Client: The target is an acylphosphatase from Cellvibrionaceae: MEIKKGWVSGRVQGVGFRYFTQQTAESLGLEGYAKNLSDGRVEVLLSGPSSRITEAQQALTLGPELARVSSVEWMDVDAESAMAGFRIL

The starting nanobody, numbered sequentially along its chain, is: QVQLQESGGGLVQAGGSLRLSCAASGNIFRILDMGWYRQAPGKEREFVAGIDSDGTTNYADSVKGRFTISRDNAKNTVYLQMNSLKPEDTAVYYCAVLALGSTGTRSPEVYWGQGTQVTVSS

Modelled complex:
Amino acid sequence: MEIKKGWVSGRVQGVGFRYFTQQTAESLGLEGYAKNLSDGRVEVLLSGPSSRITEAQQALTLGPELARVSSVEWMDVDAESAMAGFRIL
Amino acid sequence: QVQLQESGGGLVQAGGSLRLSCAASGNIFRILDMGWYRQAPGKEREFVAGIDSDGTTNYADSVKGRFTISRDNAKNTVYLQMNSLKPEDTAVYYCAVLALGSTGTRSPEVYWGQGTQVTVSS
């Protein structure tokens, strides 16, 4: 069980990216959030089995139809602020 | 099923303004993200502007400072105010809406309008 935080750059706000991330995470049994940042990126937190997190990370590189992902950066984080379910922020 | 109705297109001289509207109707549980795209003859459809449910906006570089996207959640309507229009803005403009319908799946789907022509003469 791991927690990873990521930052997604590109055309990722106003194009359904946070909801794509929510659907991806829920289908994989992951918890966390997707949050719009003021600089145009989306911040993503994924919590769950490392193999499921890897699958989600691969899906987020592609993104939904209307998005255009240019890069994603990830880091490991502590479990201090775990959240139930997957939230859109 | 969600239906989109665009309006507000037309012919305008360079430097002029138009305001596009797109109203969503039908079996809607929730409207999420909304946006505008355009397609000129012989070119691929391109992103123009998007607005999410929080009101955060995103614009193509070619329209920043000239176009403004907004939404009226009570009317399920997205607008595009287009100022300082140029001949290269000539295209069919499509609205796109990410929405949850009232029946079936809990997954959001993208709905497209039929398009409205904007022609900017020099």
């Amino acid at each position: 069980m791991e927690i990873k935080k990521g930052w997604v750059s590109g055309r990722v706000q106003g194009v359904g990216f946070r909801y794509f991330t929510q659907q991806t995470a829920e289908s994989l049994g992951l918890e966390g959030y997707a949050k719009n940042l003021s600089d145009g990126r989306v911040e993503v937190l994924l919590s769950g089995p490392s193999s499921r997190i890897t699958e989600a990370q691969q899906a987020l590189t592609l993104g939904p139809e209307l998005a255009r992902v240019s890069s994603v950066e990830w880091m490991d984080v502590d479990a201090e602020s775990a959240m139930a379910g997957f939230r859109i922020l | 099923q969600v239906q989109l109705q665009e309006s507000g297109g037309g012919l305008v001289q360079a430097g002029g303004s138009l305001r596009l509207s797109c109203a969503a109707s039908g079996n809607i549980f929730r409207i999420l993200d909304m946006g505008w795209y355009r397609q000129a003859p012989g070119k691929e459809r391109e992103f123009v502007a998007g607005i999410d449910s929080d009101g955060t906006t995103n614009y193509a570089d070619s329209v920043k400072g000239r176009f403004t996207i907004s939404r009226d959640n009570a009317k399920n309507t997205v607008y595009l105010q287009m100022n300082s229009l140029k001949p290269e803005d000539t295209a069919v403009y499509y609205c796109a809406v990410l929405a949850l319908g009232s029946t079936g799946t809990r997954s959001p789907e993208v709905y497209w309008g039929q398009g409205t022509q904007v022609t900017v003469s020099s």

Consultant: Every structure and binding outcome here is computed, and none is measured.

Client: The first step is N to D at position 58 in CDR2, where the asparagine hydrogen-bonds to the backbone of target Q13. True or false: this would boost predicted affinity.

Consultant: False; predicted affinity goes down, and no reliable pose emerges. Aspartate cannot donate a hydrogen bond as asparagine can, which may be what that backbone needs. The starting design remains the incumbent.

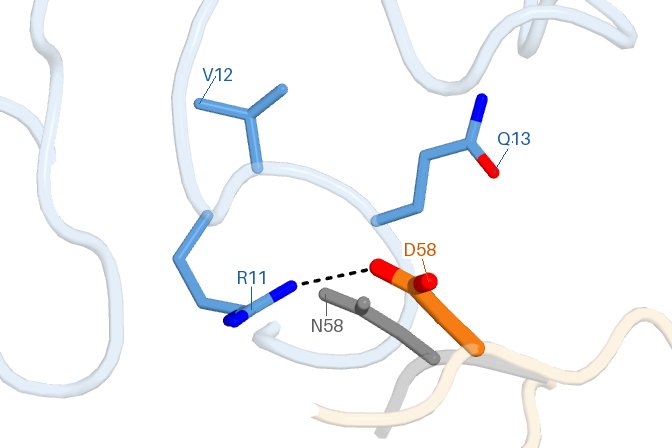
N to D at position 58 near target R11, V12 and Q13, with the old side chain gray, the new one orange and target residues blue. Only one of the repeated predictions is pictured each time, with dashes for its possible hydrogen bonds; a bond that most other predictions lack is treated as absent in the text.

Client: Does G to R at position 50, a CDR2 glycine grazing target G14, leave modelled binding unchanged?

Consultant: No, modelled binding drops sharply, with no dependable pose. There is probably no room for arginine so close to the target loop. Glycine stays.

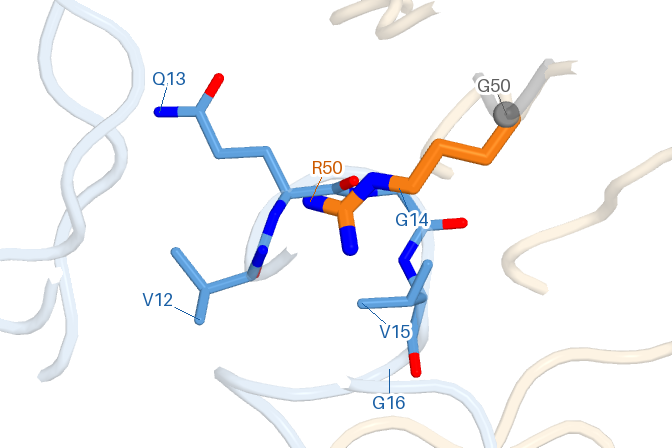
G to R at position 50, laid onto the incumbent's pose beside target residues V12 to G16.

Client: Next come D to N at position 52 and S to G at position 53. Binder D52 forms a salt bridge with target R18 and a hydrogen bond to N36, while S53 hydrogen-bonds to target Y19. Is the predicted effect positive, negative, or null?

Consultant: Strongly negative, and the pose is uncertain. Removing the charge and the hydroxyl plausibly undoes CDR2's hold on the target helix, though their shares cannot be separated. Neither is kept.

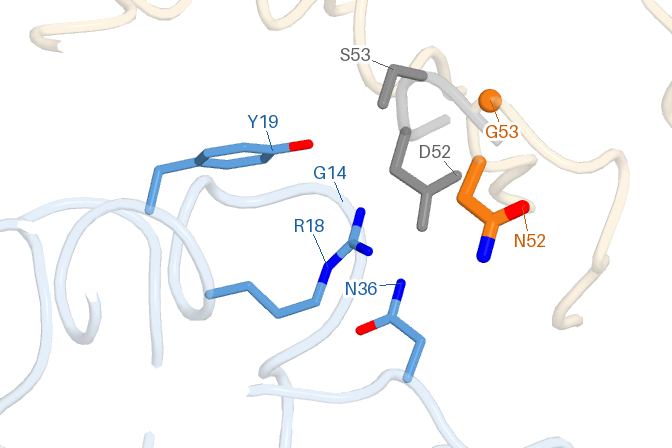
D to N at position 52 and S to G at position 53, with target G14, R18, Y19 and N36.

Client: True or false: P to F at position 108, a CDR3 proline just brushing target Y19 and Q23, strengthens predicted binding.

Consultant: True, predicted binding improves. F108 rests against target Y19, F20 and Q23, and its ring probably suits this aromatic stretch of helix. Binder D33, A96 and R106 also gain packing, although S107 loses its hydrogen bond to target Q23. This becomes the incumbent.

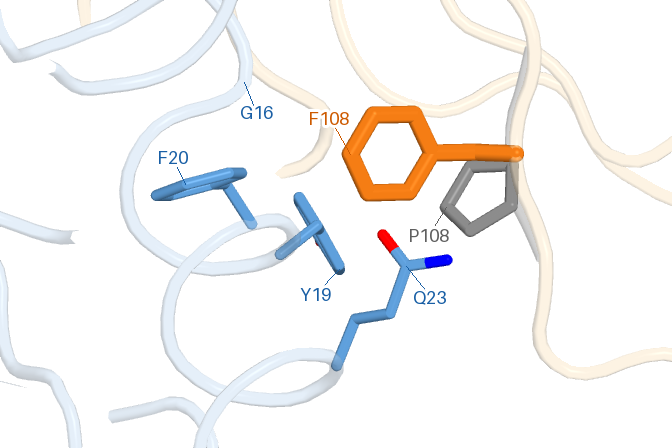
P to F at position 108, with target G16, Y19, F20 and Q23.

Client: Take F to Y at position 29, which has no lasting target contact, with F to P at position 108, removing that ring from the helix. True or false: the pair would boost computed affinity.

Consultant: False; computed affinity stays about level. Y29 makes no lasting contact either, and P108 packs only against target Q23. The contacts don't explain why losing the ring costs so little here, which tempers the case for it. The incumbent keeps F29 and F108.

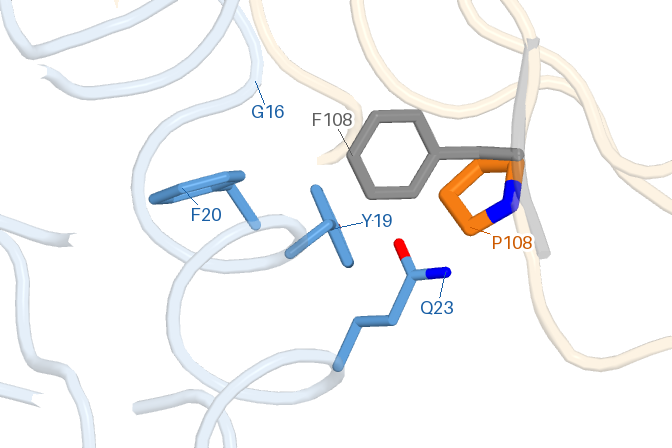
F to P at position 108, with target G16, Y19, F20 and Q23.

Client: Now L to T at position 32 in CDR1 and L to Y at position 100 in CDR3. L32 leans on target Y19, and L100 has no steady partner. Do they leave predicted binding unchanged?

Consultant: No, predicted binding goes up. T32 still meets target Y19, Y100 skims target Q22, and binder L98 trades target Y19 for L66. More polar side chains may suit the interface's edge, but neither mutation can claim the credit alone. Both carry forward.

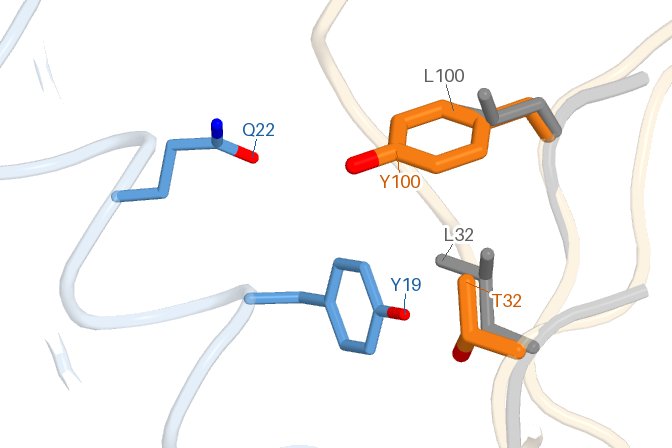
L to T at position 32 and L to Y at position 100, with target Y19 and Q22.

Client: This step combines D to E at position 54, L to I at position 98 and S to Q at position 107. The old residues respectively pair with target R18, pack against L66 and graze Q23. Is the modelled effect positive, negative, or null?

Consultant: Negative. E54 keeps the salt bridge, I98 touches target V15 as well as L66, and Q107 still only grazes Q23. Binder S53 loses its hydrogen bond to target Y19, which may contribute, but no single mutation can be blamed. The incumbent stands.

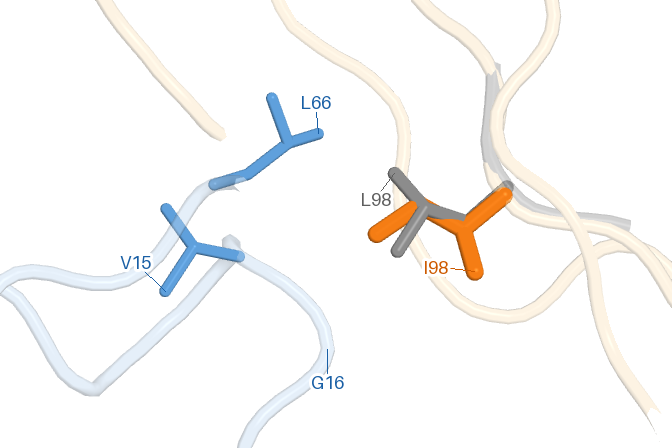
L to I at position 98, with target V15, G16 and L66.

Client: Consider G to E at position 50 and Y to D at position 100, which lightly touch target G14 and Q22 respectively. True or false: they strengthen predicted binding.

Consultant: False; predicted binding gets much weaker, without a trustworthy pose. An acid now fares badly at 50 just as a base does, suggesting crowding, although D100 may also hurt. Both are dropped.

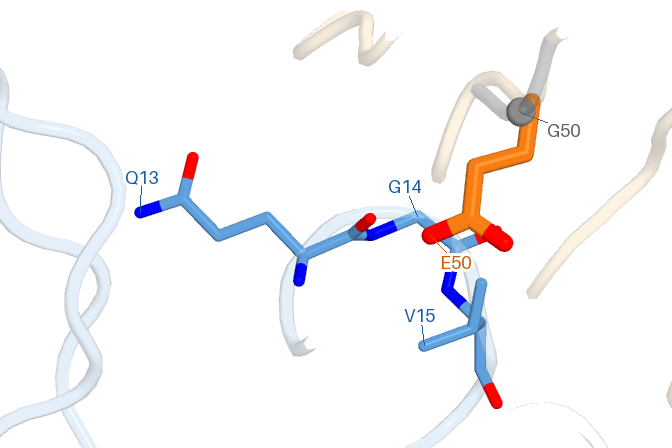
G to E at position 50, laid onto the incumbent's pose beside target Q13, G14 and V15.

Client: What about T to E at position 32, G to L at position 50 and S to D at position 107? T32 rests on target Y19, while the others skim G14 and Q23. True or false: they would boost expected affinity.

Consultant: False; expected affinity falls steeply, and the pose is again unresolved. Even an uncharged side chain at 50 accompanies a large loss, consistent with a lack of space, though the new acids could share the blame. Nothing carries forward.

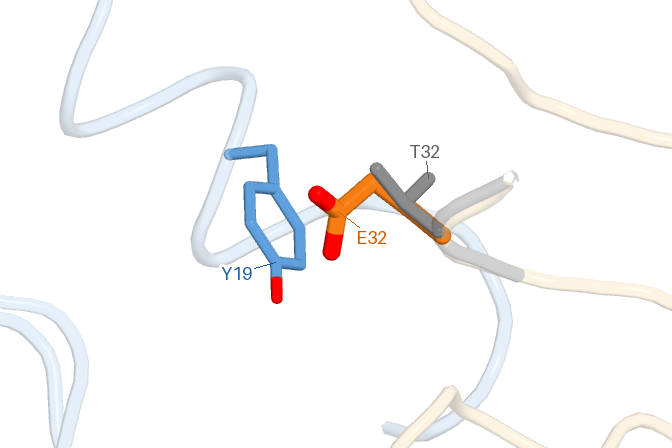
T to E at position 32, laid onto the incumbent's pose beside target Y19.

Client: Next are Y to F at position 100 and R to Y at position 106. Y100 brushes target Q22. In the incumbent, R106 forms a salt bridge with target E26 and a backbone hydrogen bond to Q23. Is computed binding unchanged?

Consultant: Yes, essentially unchanged. F100 brushes target Y19, and Y106 keeps the backbone bond while giving up the salt bridge. That charge pair therefore looks dispensable, perhaps because water competes for it. The incumbent stays.

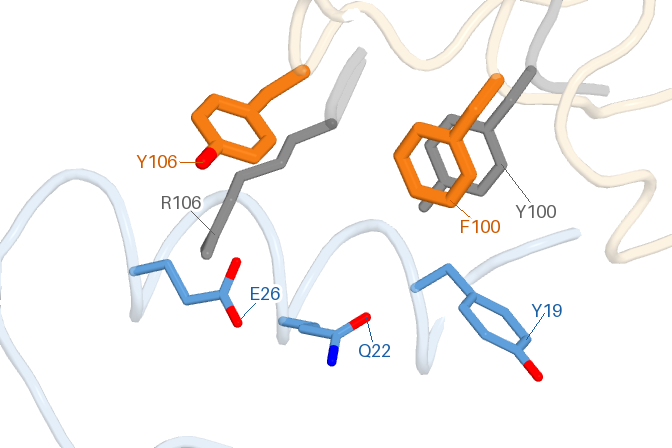
R to Y at position 106 and Y to F at position 100, with target Y19, Q22 and E26.

Client: Take G to T at position 101 and E to K at position 109, both CDR3 residues without steady target contacts. Is the predicted effect positive, negative, or null?

Consultant: Positive, though neither new residue settles against the target. Binder Y100 now packs against target Y19 and hydrogen-bonds to Q22, and binder T105 gains a backbone hydrogen bond to Q23, while F108 leaves target F20. The mutations may act indirectly by reshaping CDR3. Both join the incumbent.

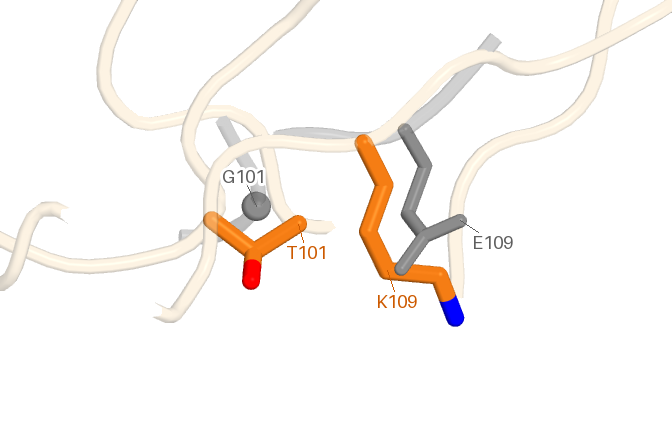
G to T at position 101 and E to K at position 109, with no target residue near enough to draw.

Client: Now I to Q at position 51, Y to L at position 100 and F to V at position 108. I51 grazes target G14, both rings lie against target Y19, and Y100 also bonds to Q22. True or false: this strengthens modelled binding.

Consultant: False; modelled binding gets far weaker. Q51 and L100 have no lasting contacts, although V108 still reaches target Y19. Binder T105 loses hydrogen bonds to target Q23 and E26, and R106 pairing with E26 does not compensate. Losing both rings plausibly loosens CDR3, but Q51 may matter too. The incumbent holds.

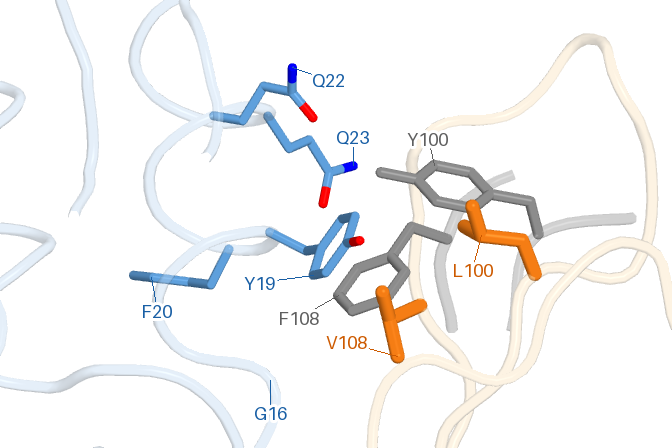
F to V at position 108 and Y to L at position 100, with target G16, Y19, F20, Q22 and Q23.

Client: This step has D to S at position 33, S to T at position 107 and V to T at position 110. D33 lies along target G14 to G16, hydrogen-bonding to the V15 and G16 backbone. S107 has no steady contact, and V110 meets target L66. True or false: they would boost predicted affinity.

Consultant: True, predicted affinity goes up. S33 keeps the bond to target G16, T107 stays unengaged, and T110 rests on target E65. Binder I51 and D52 gain hydrogen bonds to the target G14 backbone, and framework Y37 bonds to target R11. Some contacts go, including binder D52's bond to target N36. The smaller serine may let CDR2 settle closer, though its effect isn't isolated. All three are kept.

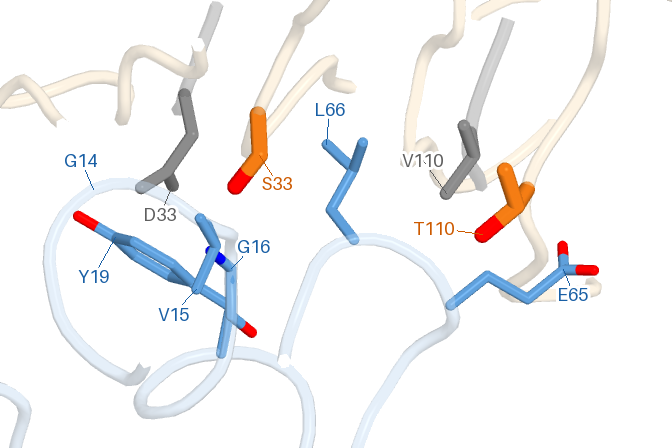
D to S at position 33 and V to T at position 110, with target G14 to G16, Y19, E65 and L66.

Client: Do Y to F at position 100 and F to P at position 108 leave computed binding unchanged? Y100 now lies against target Q23, and F108 against Y19, F20 and Q23.

Consultant: No, computed binding goes down. F100 keeps its packing, but P108 only skims target Q23. Binder Y37 and T56 lose contacts, while N58, T110 and W112 gain some. Losing the ring at 108 is a plausible cause, yet each mutation appears earlier in a level result, so context seems to matter. Neither is adopted.

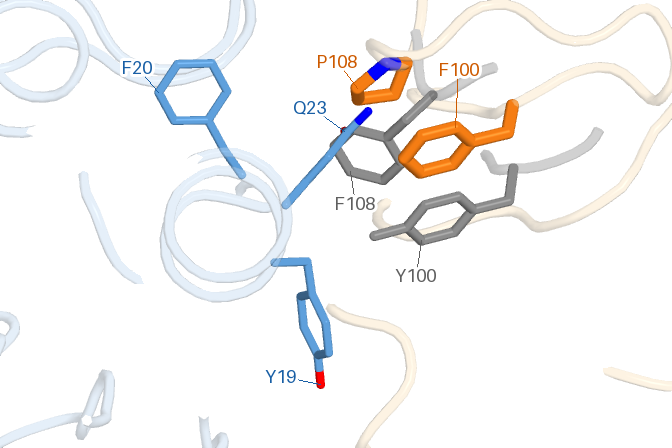
F to P at position 108 and Y to F at position 100, with target Y19, F20 and Q23.

Client: Consider T to V at position 56, which sits against target Q13 and G14, and Y to T at position 100, against Q23. Is the predicted effect positive, negative, or null?

Consultant: Strongly negative. V56 only brushes target Q13, G14, R18 and N36, and T100 hardly reaches Q23. Despite gains elsewhere, binder Y37 loses target R11 and F108 loses F20. Valine may fit these polar surroundings poorly, and threonine may be too short at 100. The incumbent remains.

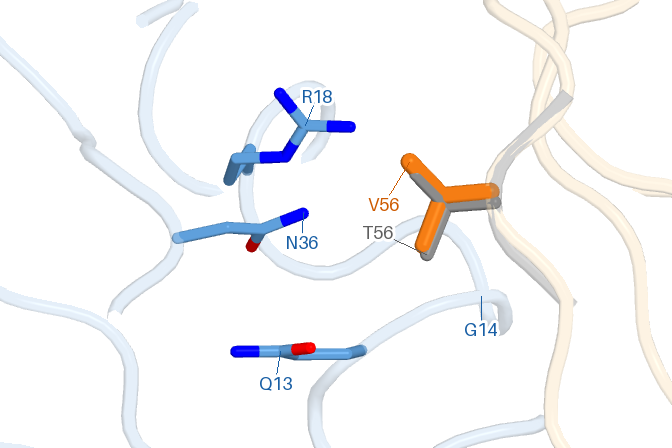
T to V at position 56, with target Q13, G14, R18 and N36.

Client: Take D to A at position 52. The aspartate hydrogen-bonds to the target backbone from G14 to G16, packs against G14 and Y19, and pairs with R18. True or false: this strengthens modelled binding.

Consultant: False; modelled binding gets much weaker. The nanobody adopts a different pose, with A52 against target T54. This lone mutation suggests that the carboxylate anchors the binder, since alanine can replace neither its hydrogen bonds nor its charge. D52 stays.

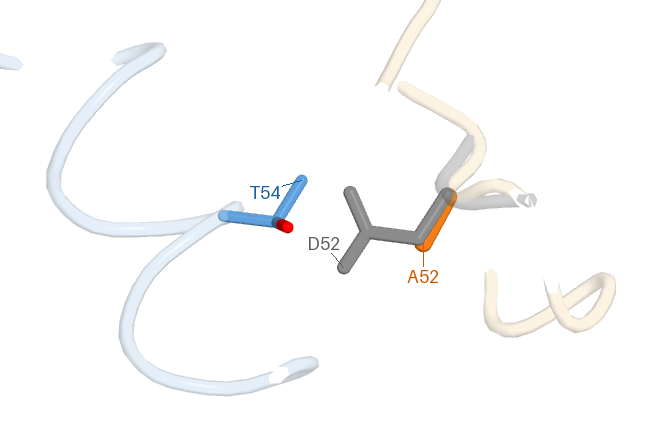
D to A at position 52, with the old binder laid onto the new pose beside target T54.

Client: Which design comes out best?

Consultant: The incumbent from step thirteen, predicted to bind far better than the start, with a confidently modelled interface. It carries T32, S33, Y100, T101, T107, F108, K109 and T110: QVQLQESGGGLVQAGGSLRLSCAASGNIFRITSMGWYRQAPGKEREFVAGIDSDGTTNYADSVKGRFTISRDNAKNTVYLQMNSLKPEDTAVYYCAVLAYTSTGTRTFKTYWGQGTQVTVSS

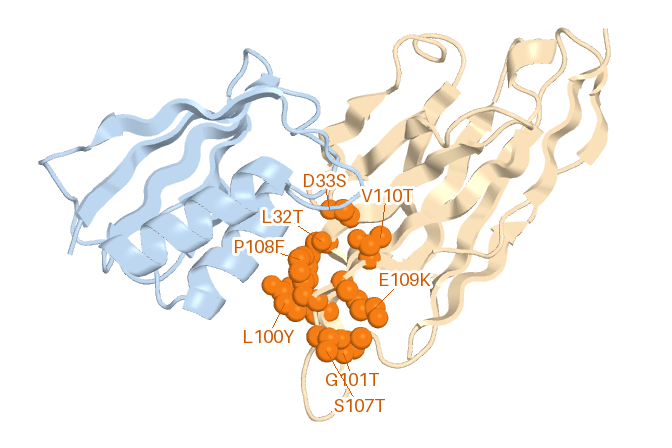
The final complex, target pale blue and binder pale orange, with side chains that differ from the start as orange spheres.

Client: So what does this target want from a binder?

Consultant: The predictions favor a close, polar fit around the target loop from Q13 to G16 and the neighbouring R18. On the binder, that means aspartate at 52, glycine at 50 and asparagine at 58, each supported by a lone mutation. The best design adds an acid at 54 for target R18 and small hydroxyl side chains at 32, 33, 53 and 56, though their individual worth is less certain.

Along the target helix at Y19, F20 and Q23, the predictions favor aromatic rings at binder 108 and, more tentatively, 100. Binder Y37, F47, A96, L98, T110 and W112 cover the target's R11 and its P64 to L66 loop. They weigh against bulk at binder 50, losing the charge at 52, an acid at 58, and shrinking both CDR3 rings together.